The target is a recombinase family protein from Vagococcus.

Target sequence: MGKKILGYVQQEANKKEMMGKSDFLFKPTKGLSKIANLQEFAAKSDEFILLTHSLDDLNLQLIQFFPILEALKDRDHVIRFVEQGLAEPLPHEVYFEILVELASSEKRTMQRRYEKSKIQAQAKGKTFGRPVIDERTIKQIQSLYMVERRSIREISQKCEVSVGTVHKYIKEVR

Starting minibinder: MRRFRMSEEEKKELLREAYKYAKNSRDPRLGNIVMRQANEDFPEAVDKIYERFRDRGYSAREIRKGLVAVLAFSFELLLKNR

Structure prediction before any mutation:
């Protein structure tokens, strides 16, 4: 079971080091977002040992790791980091488990806040008339903003609504 | 002295240490982020991490160092993306 090492590197400054420490480098698909490319990378956990440079190289908020973690093929699979920011590094699985739990904690916090904001908006009767777009799309807009921390432009494109519509409905749950 | 659970004050000290390692520790927005985490799910996350590693031979000091490193980085990124 001698898996090869697949490296993911985001920043050019780290590429030479990652080439030296990996058997292959992951090739991002043009047109996919950073998160989507990292999901494809994580999905290779059955075939490869997955290696990245550092949290700084990836430049993601902790909550943004959750969709990447969900793409792993097995709960026991880990993503390794060359640089942990520690003088004496932790075992890869320890560092990764800390990251996973903190990311999960952030997700639970954001979900709790979103649900509270929704209950308060419903209790206040926020709409005087029926919305032009359906409730499912409104909920999607609000969740993408509050829980997944997507940009207004990304939400507009994904939900096929104007930027102004996105602004309108995220105000209801802030 | 080995501890499998931190007190609430010790958890706040952990967050303050991570705050000090963040590059922009003087930014008042970072203080609000830290206080939010201290009052919501962070204390439970810390307990889960220590419980998971309690019997695996890692010291509380090692786990604390990992927590500080990941938190300080996360704090910096939250400021950069605002």
């Amino acid at each position: 079971m001698g898996k090869k090492i697949l490296g993911y590197v985001q920043q050019e400054a780290n590429k030479k080091e990652m080439m030296g420490k990996s058997d292959f480098l992951f090739k991002p698909t043009k047109g996919l977002s950073k998160i989507a490319n990292l999901q494809e990378f994580a999905a290779k956990s059955d075939e490869f040992i997955l290696l990245t440079h550092s949290l700084d190289d990836l430049n993601l908020q902790l909550i943004q790791f959750f969709p990447i973690l969900e793409a792993l093929k097995d709960r026991d699979h880990v993503i390794r980091f060359v640089e942990q920011g520690l003088a004496e590094p932790l075992p890869h699985e320890v560092y990764f488990e800390i990251l996973v739990e903190l990311a999960s904690s952030e997700k639970r916090t954001m979900q709790r806040r979103y649900e509270k904001s929704k209950i308060q908006a419903q209790a206040k009767g926020k709409t005087f008339g029926r919305p032009v777009i359906d409730e499912r799309t409104i909920k999607q807009i609000q969740s993408l903003y509050m829980v997944e921390r997507r940009s207004i432009r990304e939400i507009s494109q994904k939900c096929e609504v104007s930027v102004g519509t996105v602004h309108k409905y995220i105000k209801e749950v802030r | 002295m080995r501890r499998f659970r931190m007190s609430e004050e010790e958890k706040k000290e952990l967050l303050r240490e991570a705050y000090k390692y963040a590059k922009n520790s003087r930014d008042p927005r970072l203080g609000n982020i830290v206080m939010r985490q201290a009052n919501e799910d962070f204390p439970e996350a810390v307990d889960k991490i220590y419980e998971r590693f309690r019997d695996r031979g890692y010291s509380a000091r090692e786990i604390r160092k990992g927590l500080v490193a990941v938190l300080a980085f996360s704090f910096e990124l939250l400021l950069k993306n605002r």

Nothing here is measured: all structures and effects on binding are a model's predictions.

Q: The binder's Ile49, in its second helix, rests against target Ile98 and Glu101. What does I49H do?

A: Computed binding goes down sharply. The mutant has no reliable docked position, probably because a polar ring is a poor substitute for a hydrocarbon beside target Ile98.

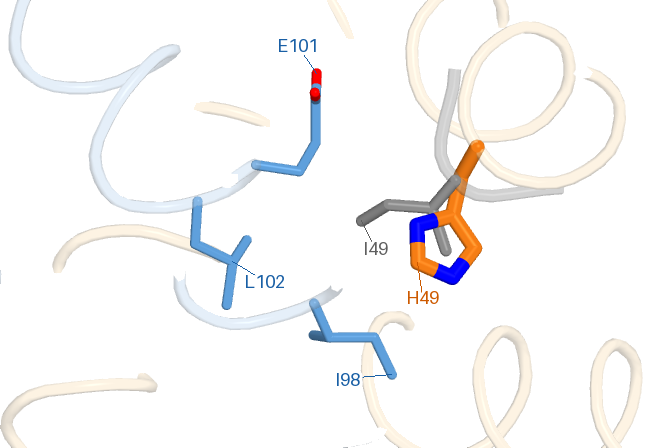
I49H with target Ile98, Glu101 and Leu102; in the close-ups, the old side chain is gray, the new one orange and target residues blue. In every panel, a dashed line is a polar contact in that particular model; the description keeps to bonds found in a majority of the models.

Q: In the same helix, binder Arg36 lies against target Arg113, bringing positive charges together. How does R36A fare?

A: Predicted affinity is about the same, so the parent stays. Alanine keeps no lasting target contact, and binder Phe42 loses target Leu102. Relief from repulsion may offset the lost packing.

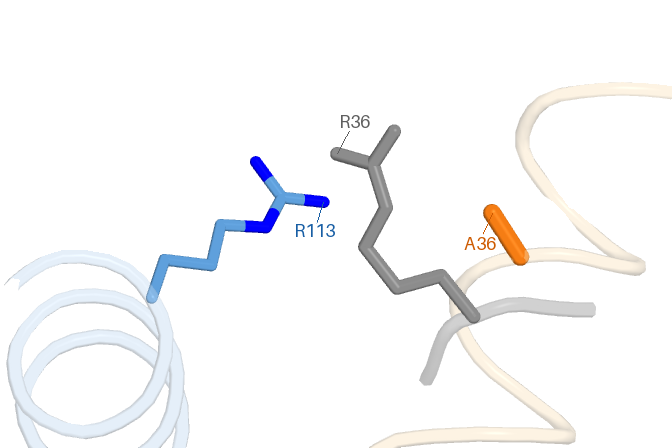
R36A with target Arg113.

Q: Binder Ile63, in the third helix, only grazes target Ile98. What follows from I63H?

A: The mutant is predicted to bind far worse, and its placement is uncertain. Isoleucine may support the binder's own core as well as the edge of a nonpolar interface, roles that suit histidine poorly.

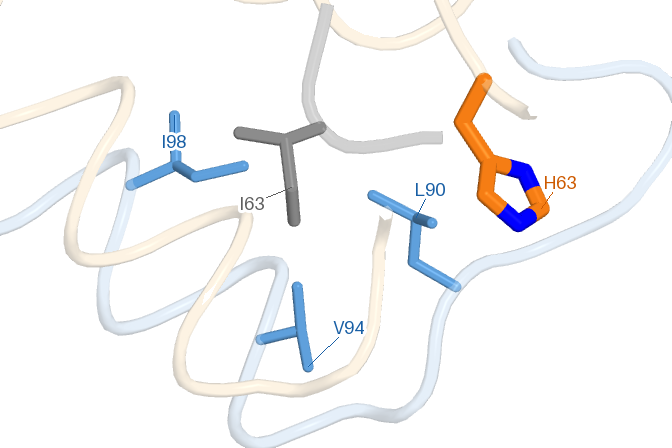
I63H with target Leu90, Val94 and Ile98.

Q: Binder Ala45, in the second helix, brushes target Glu101 and Ser105. What happens with A45E?

A: Predicted affinity falls, and the model cannot settle on a complex. Glutamate probably needs more room than this spot offers, and target Glu101 may repel it.

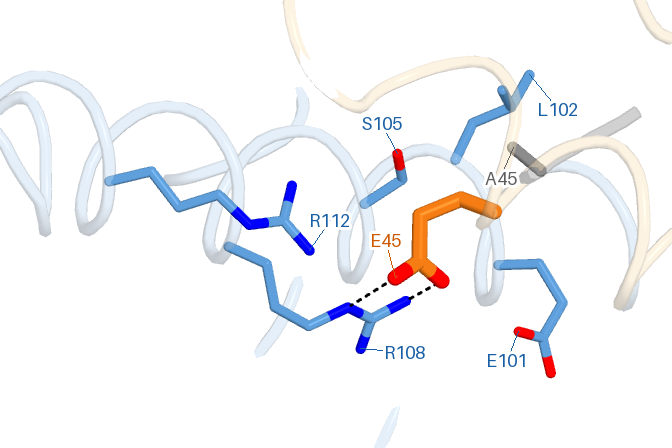
A45E with target Glu101, Leu102, Ser105, Arg108 and Arg112.

Q: From the third helix, binder Leu67 meets target Ile98 and Leu102. What is the effect of L67R?

A: It is predicted to diminish binding greatly. No dependable binding arrangement emerges, likely because burying a charge against these greasy side chains is costly.

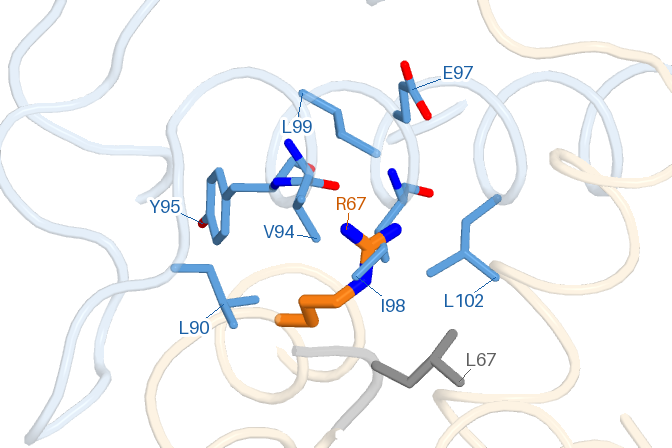
L67R with nearby target residues, including Ile98 and Leu102.

Q: Back at binder Ala45, lightly touching target Glu101 and Ser105, what does A45G bring?

A: Computed binding goes up, and this mutant becomes the parent. Binder Gly45 and Glu44 gain backbone hydrogen bonds to target Ser105. Binder Asp41 trades its packing against that serine for contact with target Thr109 and a salt bridge to Arg113, while binder Phe42 loses target Leu102. Removing the methyl group seems to let the helices sit closer, which also fits the result with bulkier glutamate.

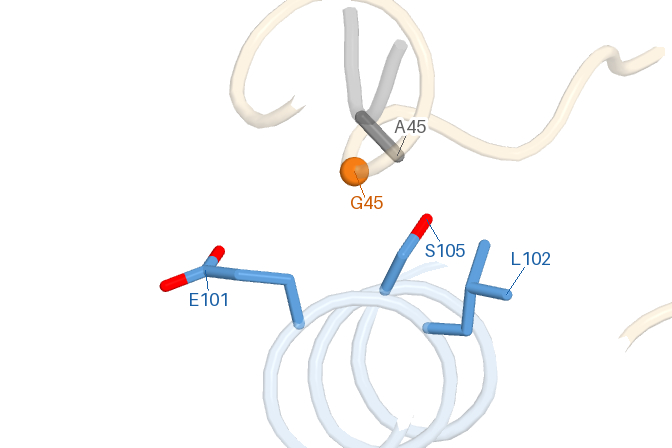
A45G with target Glu101, Leu102 and Ser105.

Q: Binder Pro43, in the second helix, makes glancing contact with target Leu102 and Ser105. How does P43D compare?

A: Predicted affinity falls steeply, with no trustworthy docking. Proline may fix the local backbone shape, and aspartate would also put a charge near the target's leucine.

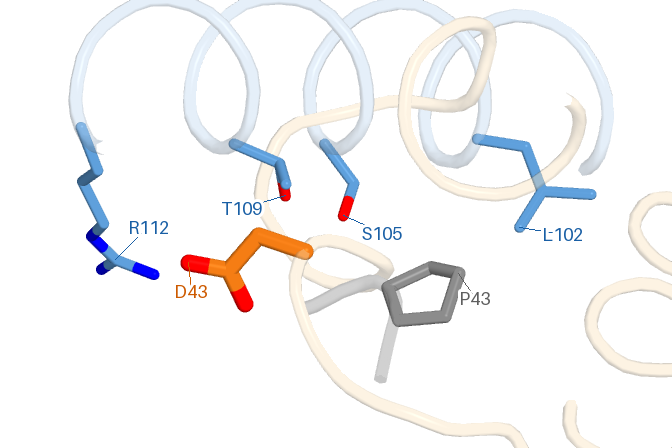
P43D with target Leu102, Ser105, Thr109 and Arg112.

Q: Further along that helix, binder Val46 just reaches target Leu102. What comes of V46W?

A: The mutant is predicted to bind much worse, and its position on the target is unresolved. The large indole ring probably crowds a space sized for valine.

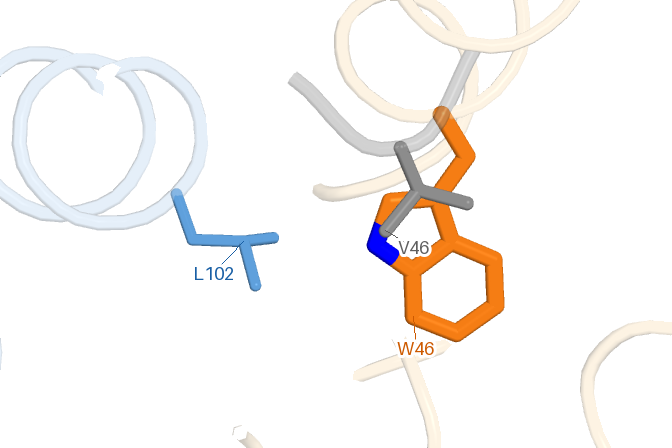
V46W with target Leu102.

Q: Binder Phe53, also in the second helix, covers target Val94, Glu97 and Ile98. What does F53W change?

A: Computed binding goes down. Tryptophan keeps target Val94 and Glu97 but touches Glu93 in place of Ile98. The salt bridge from binder Arg56 to target Glu97 disappears, as does binder Leu67's contact with target Leu102. The larger ring appears to sit away from the nonpolar patch and disturb its neighbors.

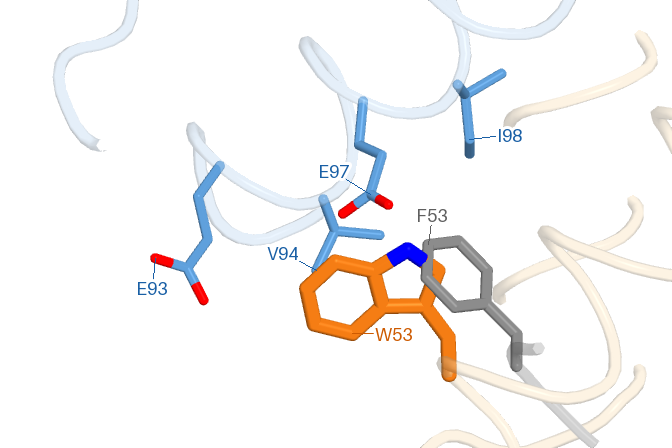
F53W with target Glu93, Val94, Glu97 and Ile98.

Q: Binder Lys65, in the third helix, forms a salt bridge with target Glu88. Where does K65I lead?

A: Predicted affinity drops a long way, and the docking becomes doubtful. Isoleucine cannot pair with glutamate, so the lost charge pair is a plausible cause.

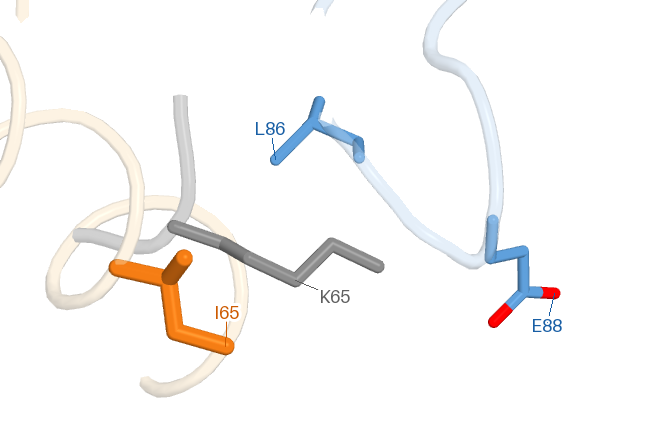
K65I with target Leu86 and Glu88.

Q: In the parent, binder Phe42 of the second helix has no consistent target contact. What does F42M do?

A: It is predicted to boost binding greatly, and A45G + F42M becomes the parent. Methionine nestles against target Leu102 and Glu106. Binder Glu40 gains a salt bridge to target Arg113. The backbone hydrogen bond from binder Glu44 to target Ser105 gives way to one from binder Asp41, which also nears the like-charged target Glu106. A flexible, unbranched chain seems to reach where a rigid ring cannot.

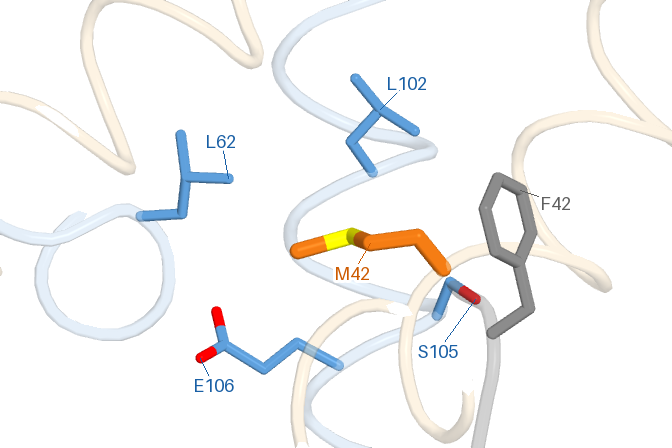
F42M with target Leu62, Leu102, Ser105 and Glu106.

Q: Binder Ala69, in the third helix, touches Leu86 in a target loop. How does A69D turn out?

A: The mutant is predicted to bind worse. Yet aspartate contacts target Gly85 and Leu86, and hydrogen-bonds to the Leu86 backbone and to Tyr95. Binder Tyr21 also reaches target Leu86, and binder Lys48 pairs with target Glu101. These gains may not repay the cost of stripping water from a carboxylate.

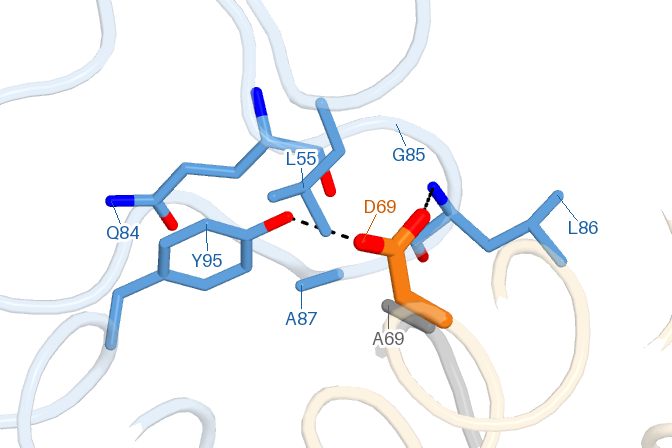
A69D with nearby target residues, including Gly85, Leu86 and Tyr95.

Q: Next door, binder Val68 has no persistent contact with the target. What is the result of V68A?

A: Computed binding goes down heavily. Alanine makes no stable contact either, but the binder shifts. Its Met42 leaves target Leu102 and its Asp41 leaves target Glu106, while new contacts include hydrogen bonds from binder Ser74 and Lys80 to target Glu106 and Asn59, respectively. Valine may brace the binder's helices from within.

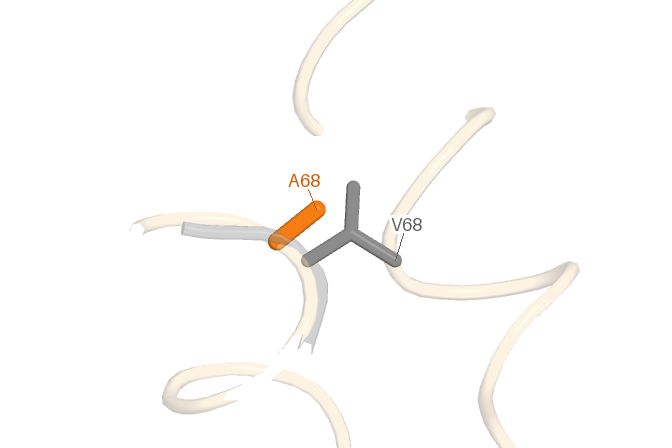
Close-up of V68A.

Q: Binder Met42 sits against target Leu102 and Glu106. What happens with M42I?

A: Predicted affinity falls markedly. Isoleucine holds neither contact, and the binder moves. Binder Asp41 loses target Ser105 and Glu106, although binder Glu44, Lys48 and Ile49 gain target Ser105, Glu101 and Leu102, respectively. A shorter, branched chain probably lacks methionine's reach.

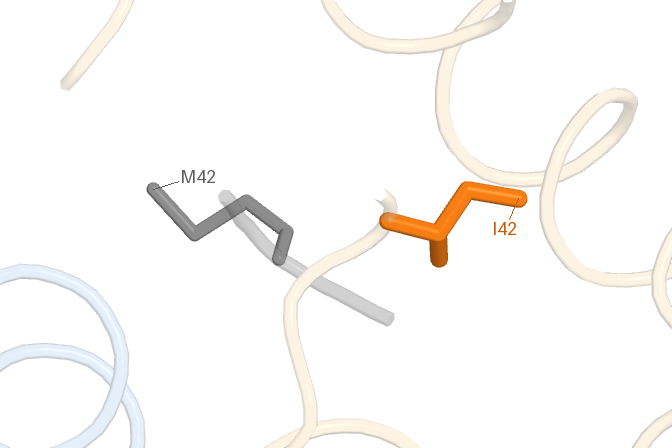
Close-up of M42I.

Q: Binder Gln37, in the second helix, skims target Arg113. How does Q37V fare?

A: It is predicted to diminish binding substantially. Valine loses that touch, binder Glu40 loses its salt bridge to target Arg113, and binder Asp41 parts from target Glu106. Glutamine's faint contact hardly explains so large an effect; valine's lower helix preference may unsettle this stretch.

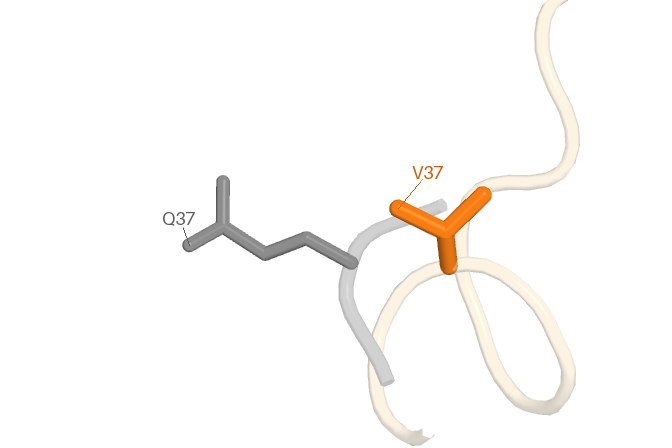
Close-up of Q37V.

Q: Returning to binder Met42 and its contacts with target Leu102 and Glu106, what does M42Y do?

A: The mutant is predicted to bind far worse. Tyrosine merely brushes target Ser105, binder Asp41 loses target Ser105 and Glu106, and binder Arg36 approaches the like-charged target Arg113. As with phenylalanine, a stiff ring seems unable to follow methionine's path.

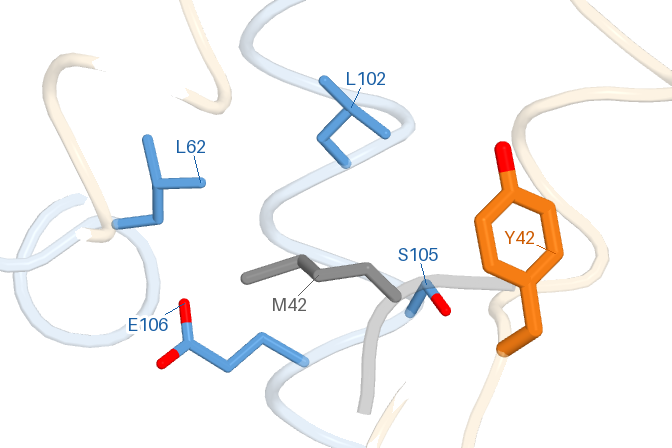
M42Y with target Leu62, Leu102, Ser105 and Glu106.

Q: Binder Gly66, in the third helix, lies just within reach of target Leu86, Leu90 and Ile98. What follows from G66E?

A: Computed binding goes down sharply, and the model cannot place the binder with confidence. Glutamate likely forces both bulk and charge into a tight, nonpolar gap.

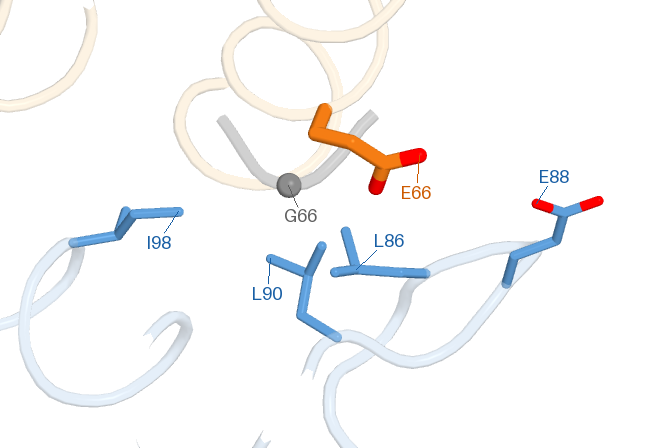
G66E with target Leu86, Glu88, Leu90 and Ile98.

Q: Binder Asp41, in the second helix, has a backbone hydrogen bond to target Ser105, contacts with Thr109 and the like-charged Glu106, and a salt bridge to Arg113. What does D41N change?

A: Predicted affinity is essentially unchanged, and the parent is kept. Asparagine retains the backbone bond and the packing, and now hydrogen-bonds to target Arg113. The weaker attraction may be balanced by removing the repulsion from target Glu106.

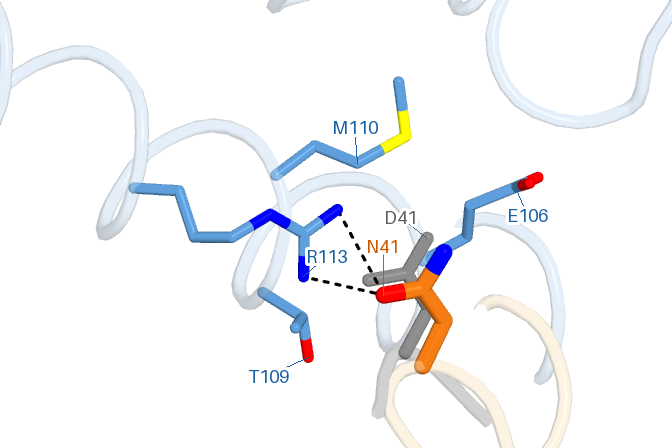
D41N with target Glu106, Thr109, Met110 and Arg113.

The best design overall carries A45G + F42M and is predicted to bind far better than the starting minibinder, with a confidently modelled interface.

Final sequence: MRRFRMSEEEKKELLREAYKYAKNSRDPRLGNIVMRQANEDMPEGVDKIYERFRDRGYSAREIRKGLVAVLAFSFELLLKNR

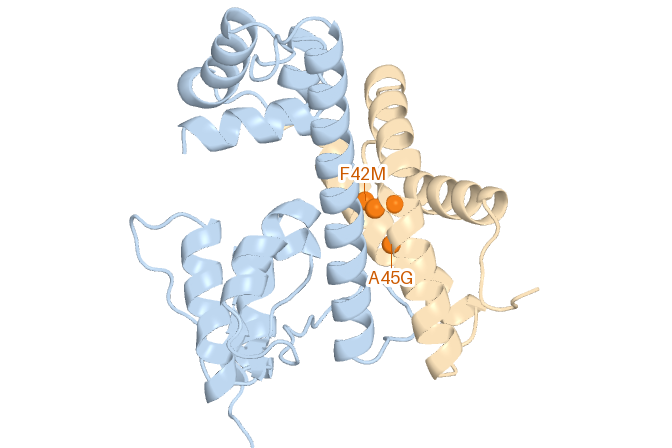
The final complex, with the target pale blue, the binder pale orange and the side chains that differ from the start as orange spheres.

The predictions favor a snug, nonpolar cover over the target's helical Val94, Ile98 and Leu102, supplied by binder Ile49, Phe53, Leu67, Val70 and Leu71. Binder Phe73 and Leu77 extend it toward target Leu55 and Leu60, though these two, like Val70 and Leu71, go untested. Of the residues tried, flexible methionine is preferred at binder position 42, against target Leu102 and Glu106, and glycine at 45, where the backbone meets target Ser105.

Around this center, the modelled interface pairs opposite charges. Binder Glu40, Asp41 and Glu44 face target Arg108, Arg112 and Arg113, while binder Arg52 and Arg56 face target Glu97 and Glu101. Binder position 65 favors lysine over isoleucine, probably for target Glu88. Position 41 tolerates neutral asparagine, and 36 tolerates alanine.

The predictions argue against polar or charged replacements at binder positions 49, 63, 67 and 69, added bulk at 45, 46, 53 and 66, and rings or branching at 42. They also favor keeping binder Gln37, Pro43 and Val68, which touch the target little or not at all but may hold the binding surface in shape.